The target is the bacterial 50S ribosomal protein L7/L12.

Target sequence: MADEAQKSETVEVPEKFKALVEQIEKLTALELSDNVELTAAGANKISVIKIVREVTQKGLKEAKDMVDGAPKVVKEGATKEEADELKKKLEEAGAQVTLK

Starting nanobody, numbered sequentially along the chain: QVQLQESGGGLVQAGGSLRLSCKASGITFSIYDMTWYRQAPGKERELVALILSDGDSATVDSVKGRFTISRDNVQNTVYLEMNNLKPEDTAVYYCNAWNDSLNADYWGQGTQVTVSS

Predicted complex (target, then binder):
Amino acid sequence: MADEAQKSETVEVPEKFKALVEQIEKLTALELSDNVELTAAGANKISVIKIVREVTQKGLKEAKDMVDGAPKVVKEGATKEEADELKKKLEEAGAQVTLK
Amino acid sequence: QVQLQESGGGLVQAGGSLRLSCKASGITFSIYDMTWYRQAPGKERELVALILSDGDSATVDSVKGRFTISRDNVQNTVYLEMNNLKPEDTAVYYCNAWNDSLNADYWGQGTQVTVSS
């Protein structure tokens, strides 16, 4: 147990691979950008519509149409923090949300 | 006591018009988002139209161009103007008042709309 964790920590990356590790970390961060997909509006549809209007900055009708058209991506290319925050907000309003 | 009282329903021929009203008492009407829902026999209740406290409004696509929602904050009343009615519009229509900050959710008892072919 400790040896497995410290094996990861005690095996230092040789200097010649430092740049490669940084490149892999950049690709990993890019691949962790999420689309936030509303899969179902739930029981409190009005609250979900208002959140979608706020996030997308669209008019009320357009936001309503997006919610009615679930499953629907409501935010593209979110950072993990942005995606998690929006998912929490939508789920607190009763929606079902998938990060893709 | 909070009360939402719908009125204006009835029997109408296809192509006809009705105006539904929902009068609110016991709330600060101007800060509530108002919504009309309908429920046909054997079906789930569905959204028809909404009007937010700021006056912005929308309708579902199935009633686009036929139904108009409006509100009068002096009379504490929300309206649904229904034109070119079709038999598929037959349902009990419910008024709902919602406020996010108060977590308040009030419903009326409904008014029957019946559209004959």

All structures and outcomes here come from computer prediction, and none has been measured in an experiment.

## Round 1: L52F

The binder's L52, in CDR2, lies against target K50 and L60. L52F comes out behind the starting design, the initial template, in the prediction. The model cannot place the variant reliably, perhaps because the ring is too bulky for this spot.

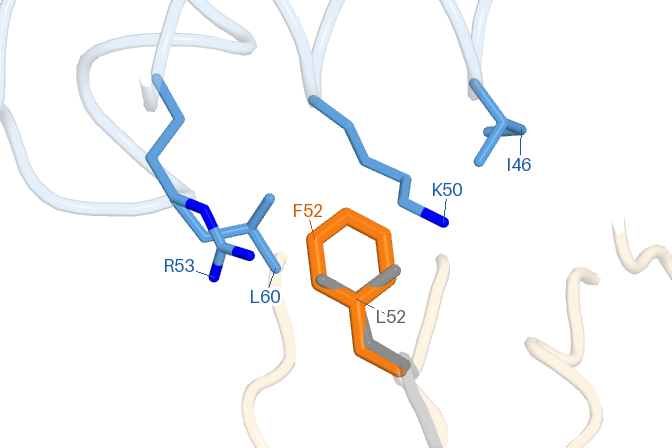
L52F is overlaid on the template's pose near target K50 and L60, with the old side chain gray, the new one orange and target residues blue. Here and below, any dashes link polar atoms that lie close in one sampled model; the text counts only contacts that most of the models share.

## Round 2: L52I

L52I replaces the same leucine, beside target K50 and L60, with its isomer. The swap is predicted to be deleterious, and no dependable pose emerges. Isoleucine branches nearer the backbone, which suggests that shape matters here as well as size.

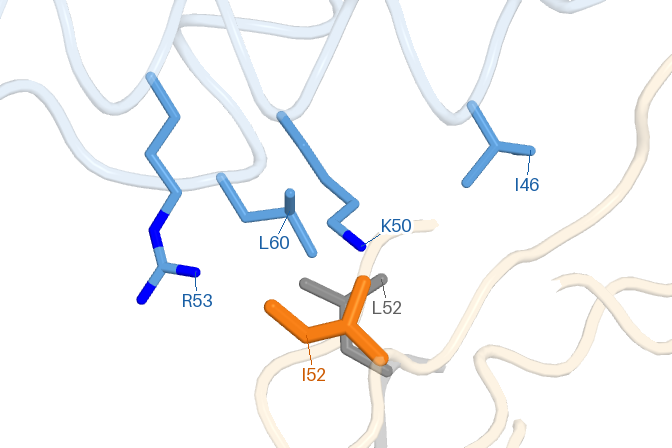
L52I is shown with target I46, K50, R53 and L60.

## Round 3: L50W

L50W alters a CDR2 leucine that rests on target I46 and L60. In the prediction it falls behind the template. Its placement is uncertain, and tryptophan may simply overfill this hydrophobic patch.

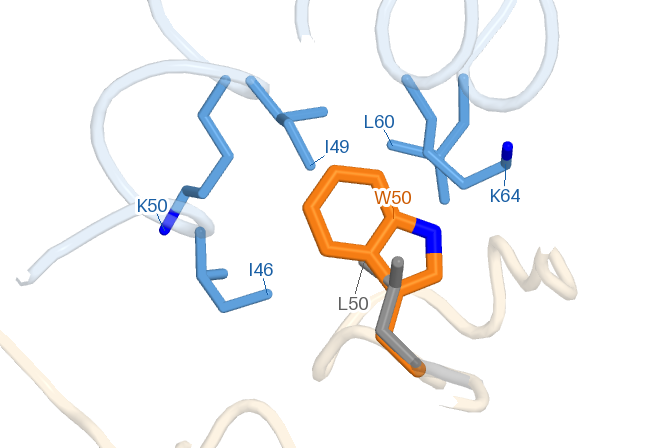
L50W is overlaid on the template's pose near target I46, L60 and K64.

## Round 4: D56P

The binder's D56, in CDR2, forms a salt bridge with target R53 and touches L60. D56P is predicted to be deleterious, with no settled binding mode. Proline removes the charge and constrains the backbone, and either could contribute.

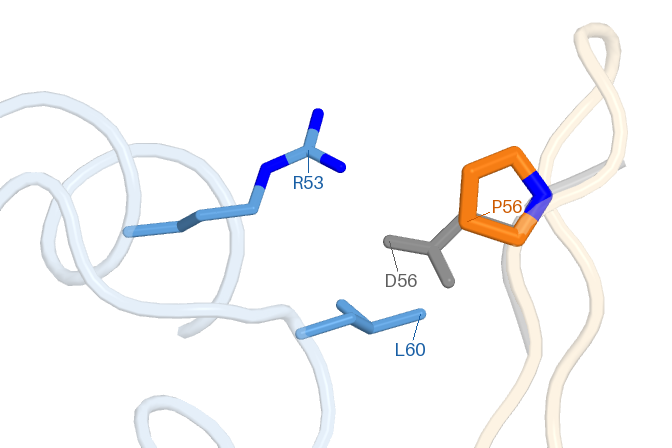
D56P is overlaid on the template's pose beside target R53 and L60.

## Round 5: L50D+D100S

The binder's L50 covers target I46 and L60, while D100, in CDR3, hydrogen-bonds to target S47 and pairs with K50. L50D+D100S comes out behind in the prediction and lacks a trustworthy pose. Putting charge on a hydrophobic patch and removing a salt bridge are both plausible costs, which this round cannot separate.

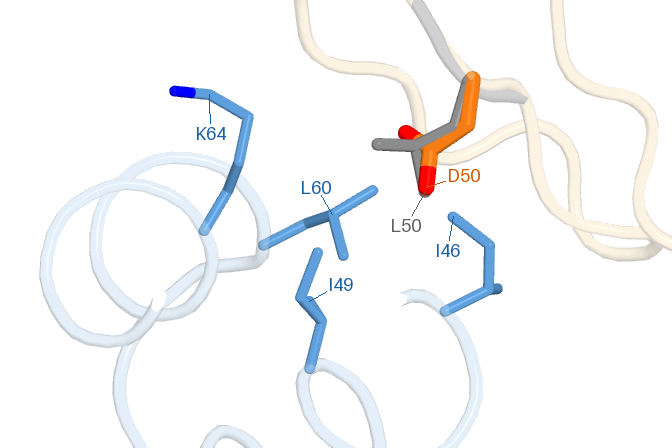
L50D is overlaid on the template's pose near target I46 and L60.

## Round 6: W98R

In CDR3, W98 leans on target N44 and hydrogen-bonds to S47. W98R comes out ahead in the prediction and becomes the template. Arginine hydrogen-bonds to both residues, so a flexible donor seems to suit this polar spot better than a rigid ring.

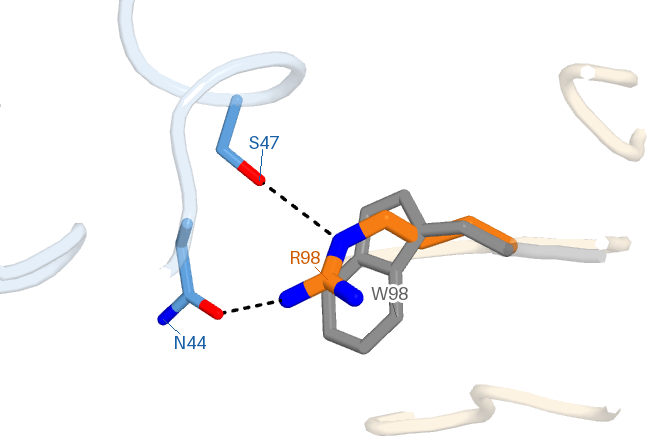
W98R is shown with target N44 and S47.

## Round 7: D100N

D100N turns the acid that engages target S47 and K50 into an amide. The prediction puts it far behind, without a reliable pose. Asparagine keeps the size and can still hydrogen-bond, so the missing charge is the likely cause.

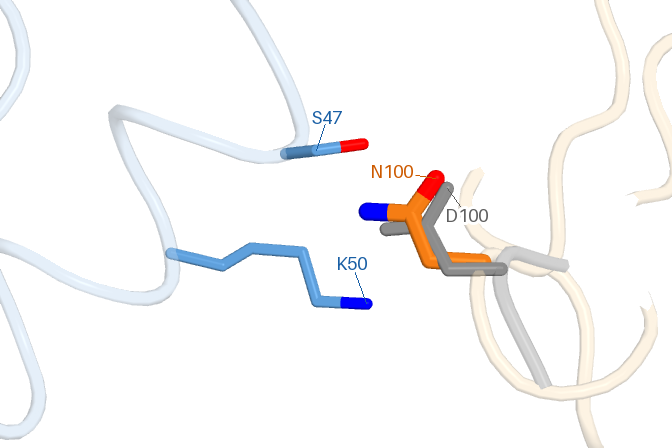
D100N is overlaid on the template's pose beside target S47 and K50.

## Round 8: D56E

D56E lengthens the acid that pairs with target R53 and touches L60. It is predicted to be deleterious. The pose is too uncertain to explain why, but keeping the charge is evidently not enough in this template.

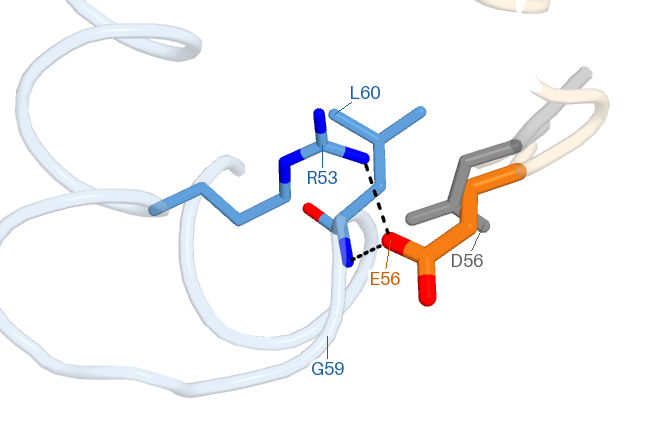
D56E is shown with target R53, G59 and L60.

## Round 9: D56E+A58L

The binder's D56 contacts target R53 and L60, and nearby A58 touches target L60 and K61. Together, D56E+A58L are predicted to be beneficial, and both enter the template. E56 keeps the R53 salt bridge, lies against G59 and L60, and hydrogen-bonds to the L60 backbone. L58 spans L60, K61 and K64.

Since D56E alone falls behind, leucine makes the difference in this pairing, perhaps by steadying CDR2 against L60 and the nonpolar stems of the lysines. A58L alone is untested, so whether E56 adds anything remains open.

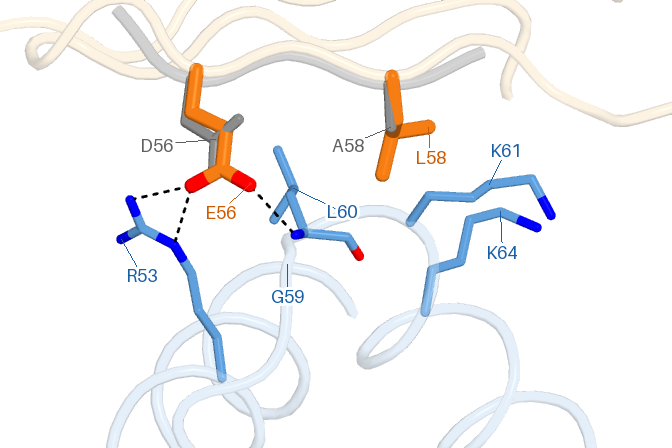
D56E+A58L is shown with target R53, G59, L60, K61 and K64.

## Round 10: D100A

D100A strips away the carboxylate that meets target S47 and K50. This variant trails the template in the prediction. Alanine makes no lasting contact with the target, and the lost hydrogen bond and salt bridge probably account for the drop.

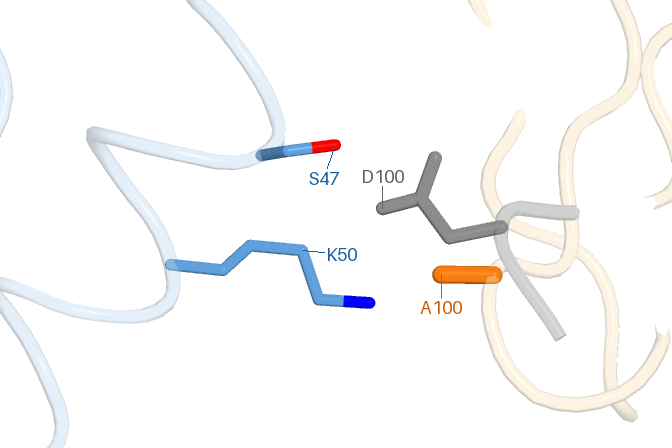
D100A is shown with target S47 and K50.

## Round 11: T28I

T28, in CDR1, has no stable contact with the target. T28I is predicted to be neutral and is not carried forward. Isoleucine also stays clear of the target, so its hydrophobic surface presumably has nothing to cover.

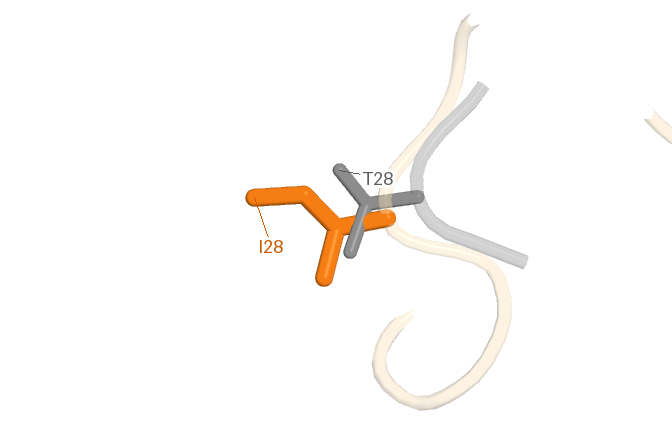
T28I is shown, with no target residue close enough to draw.

## Round 12: D33Q+L58A

The binder's D33, in CDR1, forms a salt bridge with target K50, and L58 covers target L60, K61 and K64. D33Q+L58A is predicted to be strongly deleterious, and the model finds no convincing pose. The pair removes a charge and restores the E56 and A58 combination of round 8, so neither swap can be singled out.

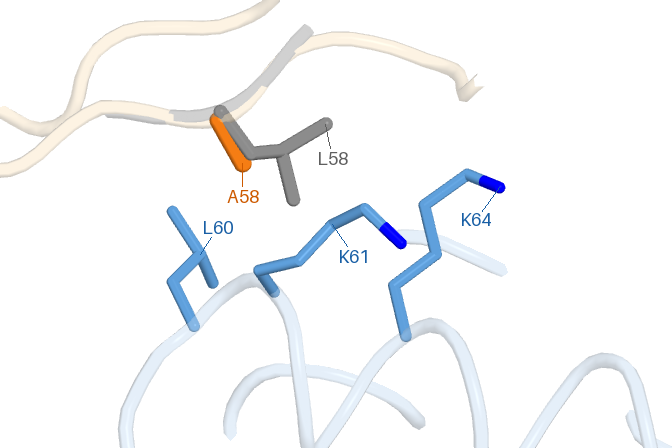
L58A is overlaid on the template's pose near target L60, K61 and K64.

## Round 13: L50F+L58Q

L50F+L58Q changes the binder leucine on target I46 and L60 and the one on L60, K61 and K64. The variant lands far behind in the prediction, with its pose unresolved. Crowding at position 50 would echo round 3, and glutamine may cover L60 poorly, but their shares are unknown.

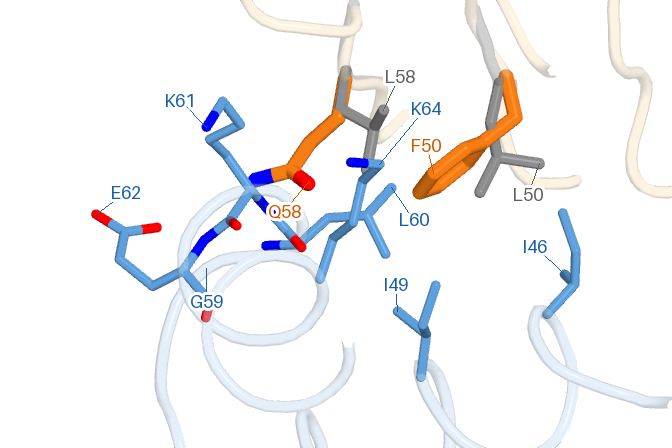
L50F+L58Q is overlaid on the template's pose near target I46, L60, K61 and K64.

## Round 14: D100L

D100L puts a hydrophobic side chain in place of the acid bonded to target S47 and K50. A large deleterious effect is predicted. Leucine only grazes target N44, S47, I51 and A93. Elsewhere, binder R98 settles against target N44, and E56 loses touch with G59. As with asparagine and alanine, the likely problem is losing the charge that complements K50.

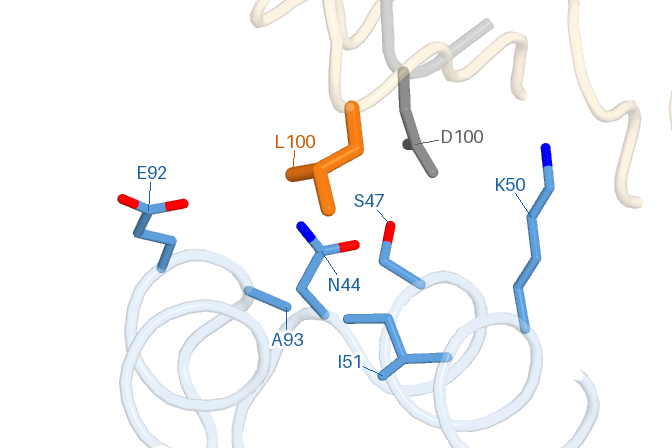
D100L is shown with target N44, S47, K50, I51 and A93.

## Round 15: R98Y

The binder's R98 hydrogen-bonds to target N44 and S47. R98Y comes out far behind in the prediction. Tyrosine lies against both but bonds only to S47. Binder T35 gains contact with target I46, while D54 loses its salt bridge to R53, E56 its contact with G59, and D100 its hydrogen bond to S47. The ring appears to shift the wider interface.

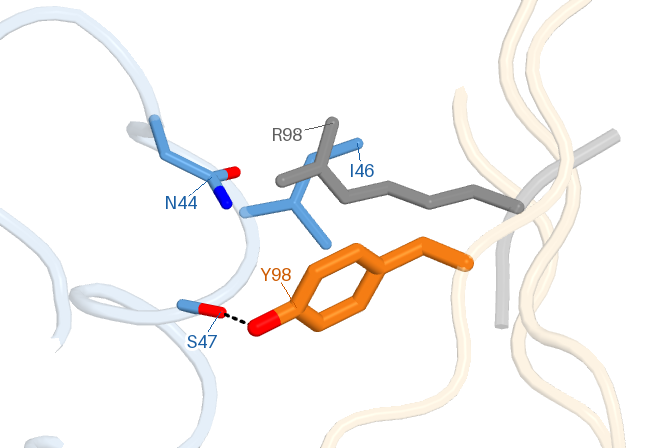
R98Y is shown with target N44, I46 and S47.

## Round 16: R98H

R98H gives the binder a shorter side chain where arginine bonds to target N44 and S47. The swap is predicted to be deleterious. Histidine makes neither bond and merely brushes target K50, probably lacking arginine's reach and flexibility.

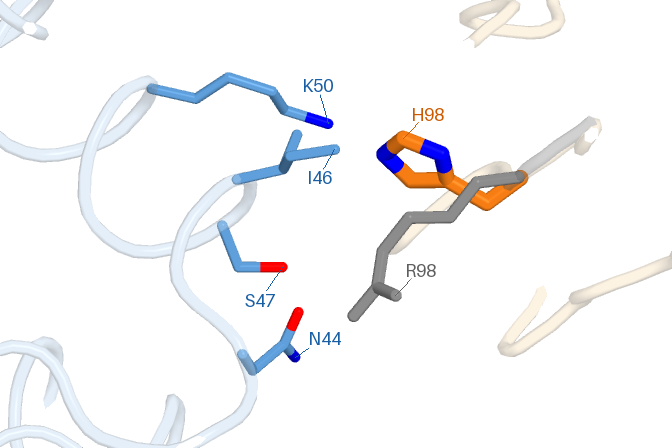
R98H is shown with target N44, I46, S47 and K50.

## Round 17: N99S

N99 sits in CDR3 between R98 and D100, with no persistent target contact. N99S comes out ahead in the prediction and joins the template. Serine makes no steady contact either, and binder E56 loses touch with target G59. The contacts do not explain the gain, though an effect on loop shape is possible.

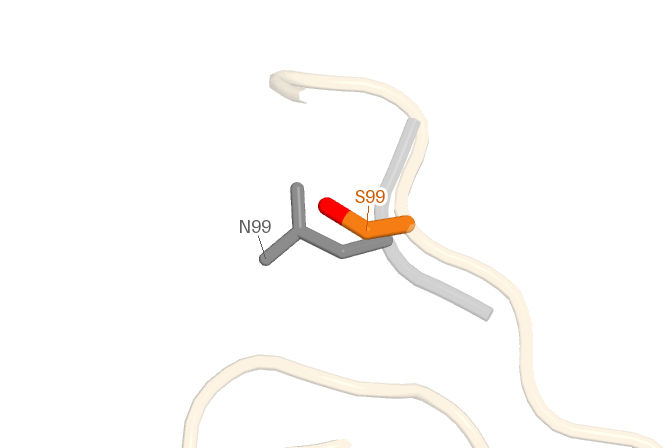
N99S is shown, with no target residue close enough to draw.

## What the predictions favor

The best design carries D56E+A58L+W98R+N99S. It comes out far ahead of the start in the prediction, and its modelled interface is moderately confident.

Final sequence: QVQLQESGGGLVQAGGSLRLSCKASGITFSIYDMTWYRQAPGKERELVALILSDGESLTVDSVKGRFTISRDNVQNTVYLEMNNLKPEDTAVYYCNARSDSLNADYWGQGTQVTVSS

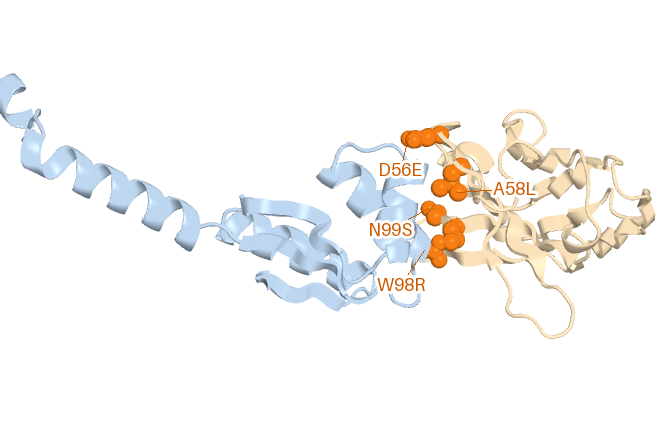
The final complex shows the target in pale blue, the binder in pale orange and the side chains that differ from the start as orange spheres.

The predictions favor acids facing the target's basic, largely helical surface. Binder D33 and D100 pair with target K50, D54 and E56 with R53, and framework D61 with K61. The evidence is clearest at position 100, where every neutral replacement falls behind. D33 is changed only within a pair, and D54 and D61 are untested.

The hydrophobic center favors leucines at binder positions 50, 52 and 58, which converge on target L60 and extend to I46, K50, K61 and K64. Position 98 favors a long, flexible donor: in the final model, arginine hydrogen-bonds to target S47 and lies against I46. Serine is preferred to asparagine at 99, for unclear reasons.

The predictions argue against neutralizing D100, placing rings at 50, 52 or 98, and using isoleucine at 52 or proline at 56. They also disfavor E56 when position 58 is alanine, so those two positions are best judged together.